# Minibinder variants against calcium dodecin

The target is calcium dodecin from Mycobacterium tuberculosis.

Target sequence: MSVYKVIDIIGTSPTSWEQAAAEAVQRARDSVDDIRVARVIEQDMAVDSAGKITYRIKLEVSFKMRPAQPR

Starting binder: DGENEVIIIPWKDDDDDDDDDVDLVFAFVFVEYDEKTGKKTVELLSAIKLDPNGKLLKISKKELDEIFEEVLKTV

Co-folded model of the target and the binder:
Amino acid sequence: MSVYKVIDIIGTSPTSWEQAAAEAVQRARDSVDDIRVARVIEQDMAVDSAGKITYRIKLEVSFKMRPAQPR
Amino acid sequence: DGENEVIIIPWKDDDDDDDDDVDLVFAFVFVEYDEKTGKKTVELLSAIKLDPNGKLLKISKKELDEIFEEVLKTV
């Protein structure tokens, strides 16, 4: 019996959407194995009053949850 | 219409290092289905490669071709 969880993750970077996505996926990989595909839900840029850009990307990832282990 | 996806590819060269963590490639693609014909088209928009510590690595022209082939196997 398998249970899947779908999560949205958000990455940011001062450099690019590519690095923003990588940041998000690498963080998710700390908890979830075998992320192979993420769907891009949104990407945008935040620009502050000094003209500093923050690249933002939102990704949808699904993964299989492990069964609970009895003790 | 199409959608943007990120394909995550564990990257292993024949050079070495089968015991250590591998590099990761993040390939940014646009995938489009033609609903009338059932054809799928895939365009590689960009890619980055990171070592196991998250450091940005260079991607060669040969590696770009290989990345695209792996994307086609995945989507």

All structures and rankings here are computed predictions of the interface, and none has been checked by experiment.

## The first strand and the sheet beside it

The first variant makes the binder substitutions V6F, F26Y and L56V. In the first strand, V6 shares a backbone hydrogen bond with target A38; in the second, F26 rests against target A22 and V25; loop residue L56 grazes target Q19.

It ranks level with the starting design, which remains the template. F6 reaches target E18, A21, V40, I57 and L59, but binder F28 loses target E18 and A21, so one ring may simply displace another.

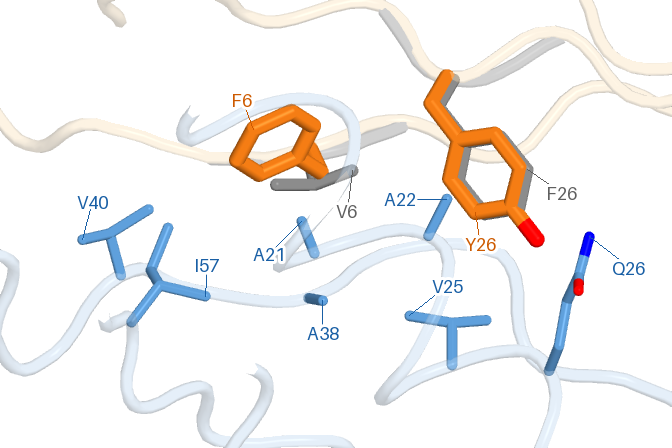
V6F and F26Y, with old side chains gray and new ones orange, beside target A21, A22, V25, A38, V40 and I57 in blue. Only one of the repeated predictions is pictured each time, with dashes for its possible hydrogen bonds; the description keeps to bonds found in a majority of the models.

E5L replaces a first-strand glutamate lying against target V37. The variant ranks slightly higher and becomes the template. Leucine touches both V37 and R39 on the target, and probably covers the valine and the arginine's hydrocarbon stem better than a charged side chain does.

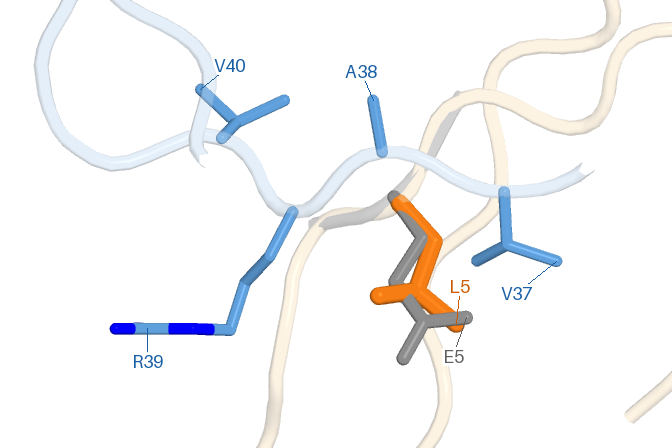
E5L beside target V37, A38, R39 and V40.

F30H changes a second-strand residue with no lasting target contact. The ranking does not move, and the template keeps F30. Histidine also stays clear of the target, which likely explains the tie.

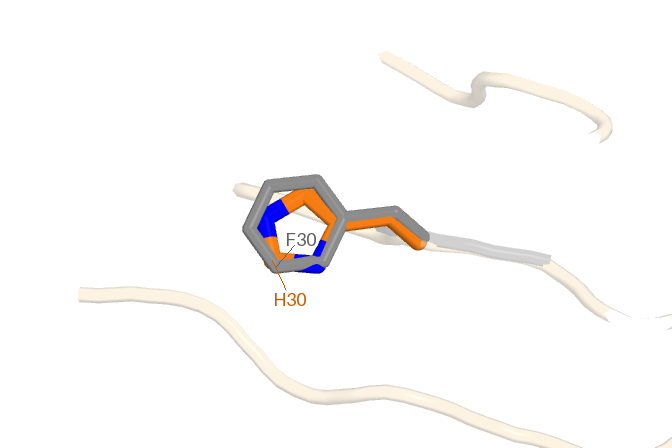
F30H, with no target residue near enough to draw.

## The sheet facing the target helix

L24I, F30Y and E70A come together. Binder L24 leans on R29 in the target helix, while F30 and the binder's helical E70 have no stable partner on the target. The result is a tie, so none is kept. I24 touches target Q26 as well as R29, suggesting that either aliphatic side chain serves here.

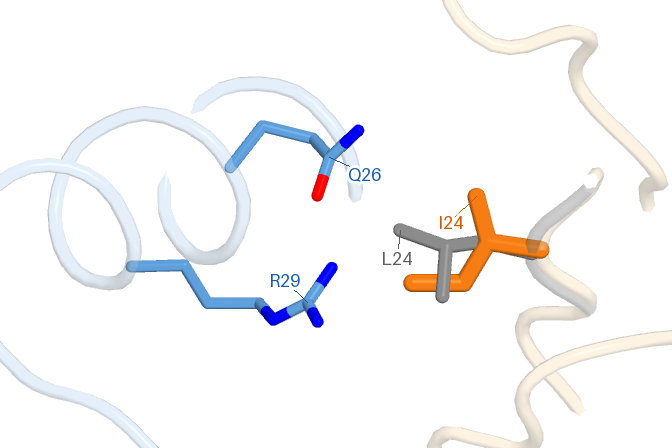
L24I beside target Q26 and R29.

The next variant combines N4W, F26L and I48H. Binder N4 touches target V40 and pairs with its backbone, F26 in this template covers target A22, V25 and Q26, and third-strand I48 meets target E18 and Q19.

It ranks lower and is dropped. W4 retains the V40 contacts, L26 trades Q26 for target A21, and H48 reaches only E18. Nearby, binder S46 loses its hydrogen bond to target E18, and binder F28 leaves A21. A looser fit at this end of the helix may be the cost, though no single substitution can be blamed.

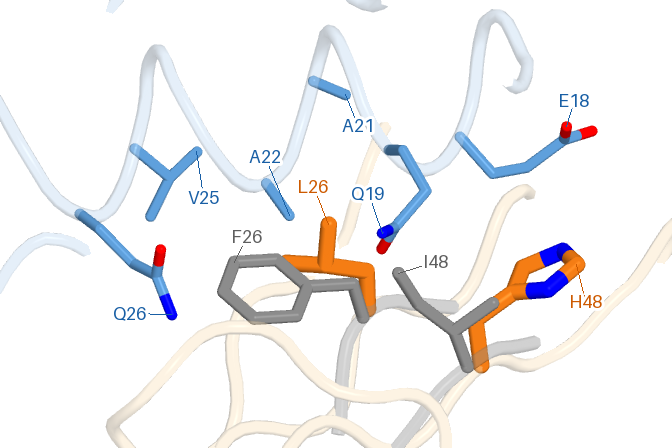
F26L and I48H with target E18, Q19, A21, A22, V25 and Q26.

N4D, L5W, F26A and F28R span two binder strands. N4 pairs with target V40, L5 touches target V37 and R39, F26 covers target A22, V25 and Q26, and F28 sits against target E18 and A21.

This combination ranks far lower, and the template stands. W5 adds target A38, and R28 forms a salt bridge with E18 and a hydrogen bond to target Q43. However, R28 leaves A21, A26 reaches only A22, binder I8 loses target I35 and V37, and binder L24 loses target R29. The new polar bonds apparently cannot make up for the lost nonpolar cover.

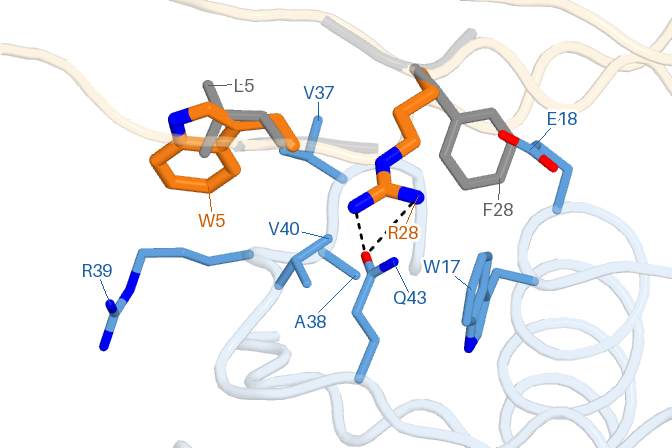
L5W and F28R among target W17, E18, V37, A38, R39, V40 and Q43.

F26L now comes alone, replacing the ring over target A22, V25 and Q26. Its rank is about the same, and F26 stays. Leucine covers target A21, A22 and V25, while binder L24 and I48 lose target R29 and Q19, respectively. Leucine thus seems an adequate substitute, unlikely to have caused the drop with N4W and I48H by itself.

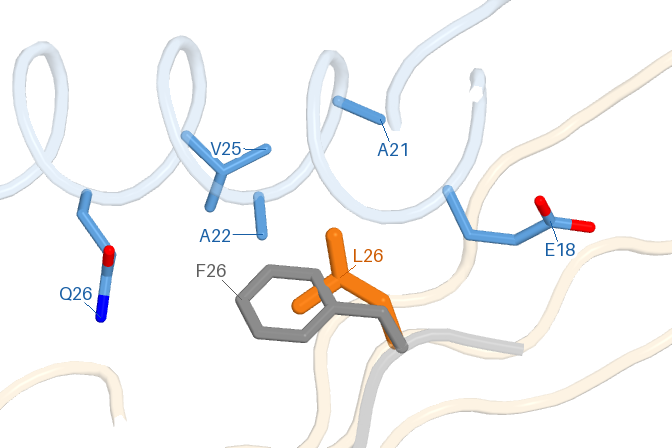
F26L against target E18, A21, A22, V25 and Q26.

## The sheet and its outskirts

D1S, D19P and D21N replace aspartates at the binder's N-terminus and in a loop, none in steady contact with the target. Ranking slightly higher, this variant becomes the template. The new residues also stay off the target, so contacts do not explain the gain. Less crowding of negative charge in this acidic binder is one possibility.

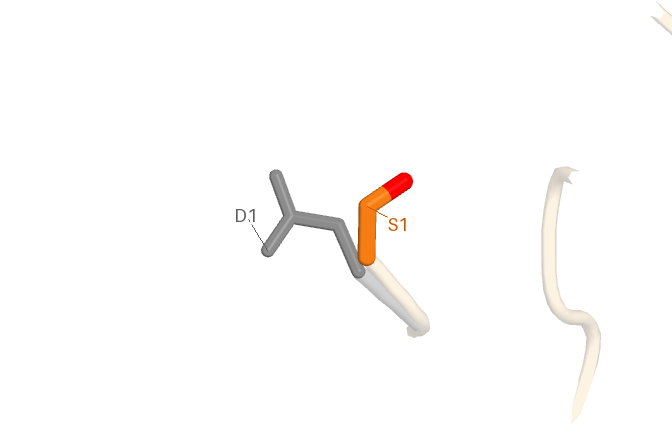
D1S, with no target residue within drawing range.

I7M, L24D, F26I and F28Y are tried together. Binder I7 touches target V37, L24 meets target R29, and F26 and F28 together cover target E18, A21, A22, V25 and Q26.

The variant ranks far lower and is discarded. D24 forms a salt bridge with R29, but M7 only brushes target R36 and V37, and binder I8 loses V37. I26 retains just A22, while Y28 leaves the helix for target V40 and a hydrogen bond to target Q43. As with F26A and F28R, uncovering the helix is a plausible cause, although the substitutions are not separated.

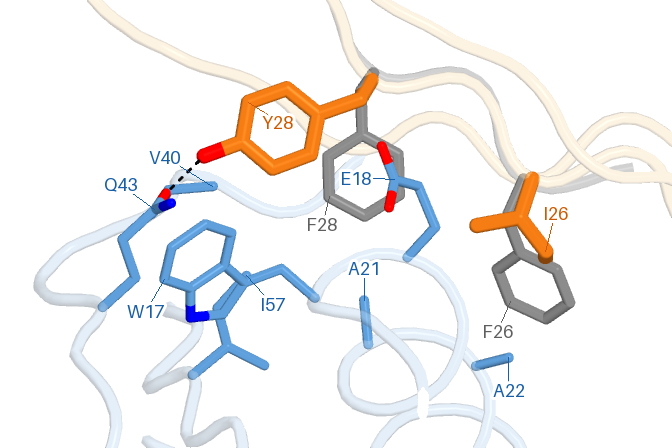
F28Y and F26I near target W17, E18, A21, A22, V40, Q43 and I57.

Another variant carries N4E, V25I, L44I and L56A. Binder N4 pairs with target V40 and L56 skims target Q19, whereas the binder's strand residues V25 and L44 make no lasting contact. The rank is essentially unchanged, and so the template stays. E4 keeps the V40 hydrogen bond, as tryptophan and aspartate do, presumably because it depends only on the backbone.

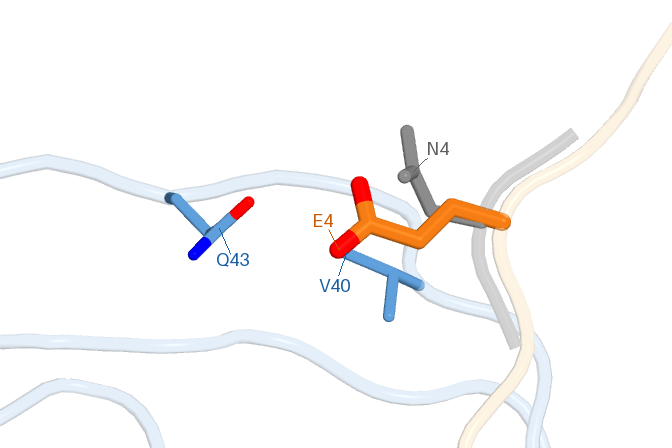
N4E beside target V40 and Q43.

G2K, D15G and Y33E accompany F26L. Of the old residues, only F26 steadily touches the target, at A22, V25 and Q26. This variant ranks higher, and all four substitutions enter the template.

L26 again covers target A21, A22 and V25, and binder I48 again loses target Q19. K2, G15 and E33 form no persistent contacts. Since F26L alone is neutral on an earlier template, the gain may come from the other substitutions or from the combination; the contacts do not account for it.

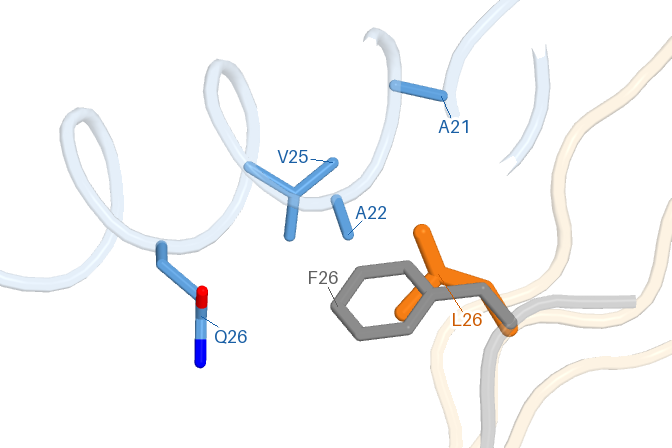
F26L beside target A21, A22, V25 and Q26.

## The binder helix and the edge near target R36

K73A removes a lysine in the binder helix that has no regular target partner. The variant ranks alongside the template and is not kept. A73 is equally detached, and a backbone hydrogen bond that appears between binder I8 and target R36 brings no evident benefit.

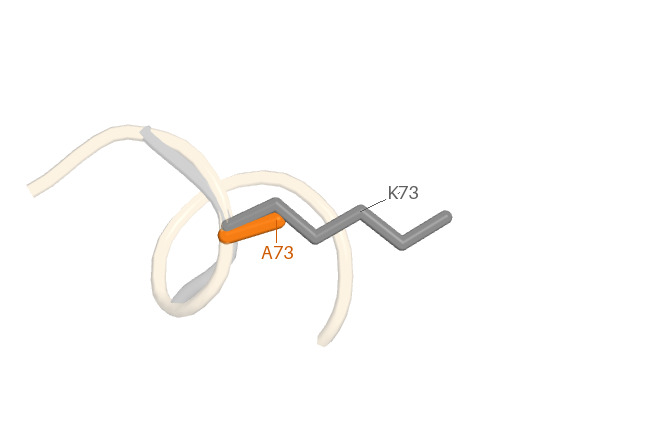
K73A, with no target residue close enough to show.

I7F puts a ring in place of the first-strand isoleucine on target V37. The ranking holds steady, so I7 remains. Phenylalanine touches the same valine, and its extra bulk seems to add little.

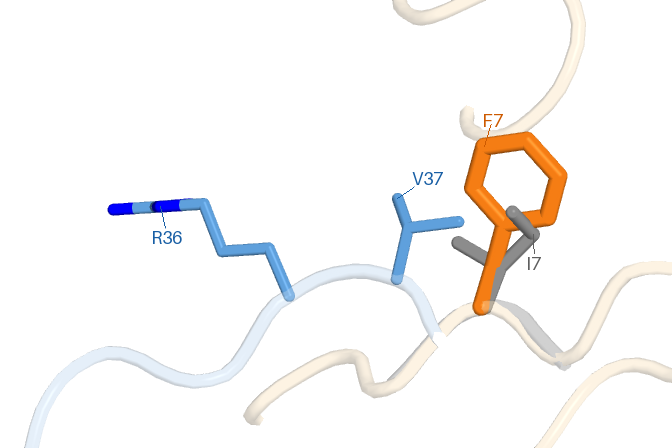
I7F next to target R36 and V37.

L57V, E70K and L72K alter a binder loop and the binder helix. E70 grazes target R36, and neither leucine has a lasting contact. The variant ranks about even, leaving the template in place. None of the new residues engages the target, which suggests that the brush with R36 matters little.

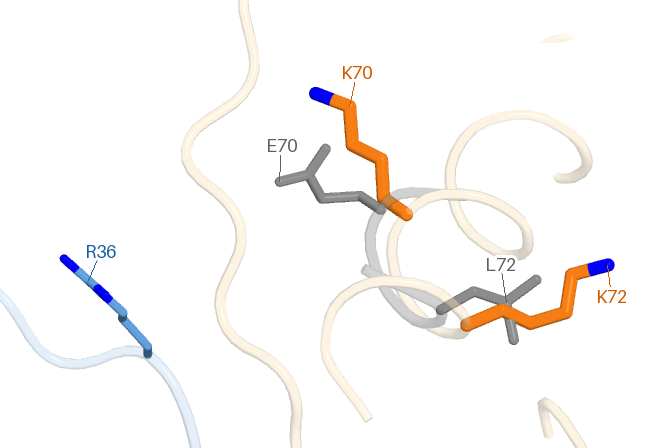
E70K and L72K with target R36.

## The whole interface

The best design carries D1S, G2K, E5L, D15G, D19P, D21N, F26L and Y33E. It ranks far higher than the start, and its interface is predicted with confidence.

Final binder: SKENLVIIIPWKDDGDDDPDNVDLVLAFVFVEEDEKTGKKTVELLSAIKLDPNGKLLKISKKELDEIFEEVLKTV

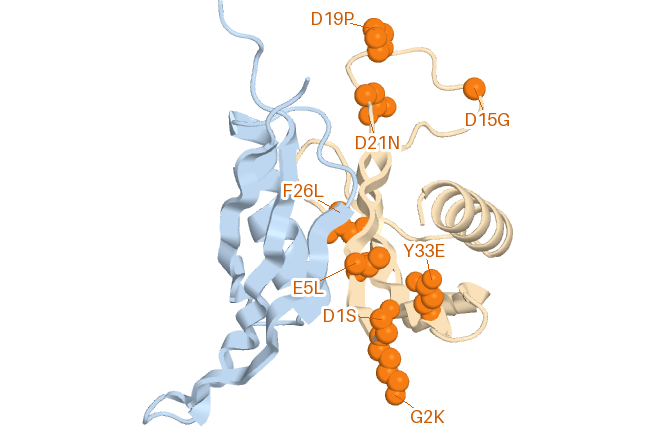
The final complex, with the target pale blue, the binder pale orange and side chains that differ from the start as orange spheres.

The predictions favor a binder strand whose positions 4, 6 and 8 form backbone hydrogen bonds with target V40, A38 and R36. Nonpolar side chains suit much of this strand: leucine at 5 over target V37 and R39, the only gain traced to a single substitution; isoleucine or phenylalanine at 7; and isoleucine at 8, reaching target V25, I35 and V37.

Against the target helix, they favor leucine or isoleucine at binder position 24, leucine or phenylalanine at 26, and phenylalanine at 28, with binder S46 and I48 meeting target E18. Away from the interface, both successful combinations reduce the binder's net negative charge, though that effect is never isolated.

They disfavor combinations that put alanine or isoleucine at 26 and a polar group at 28. Both such variants uncover part of the target helix and rank far lower despite gaining salt bridges.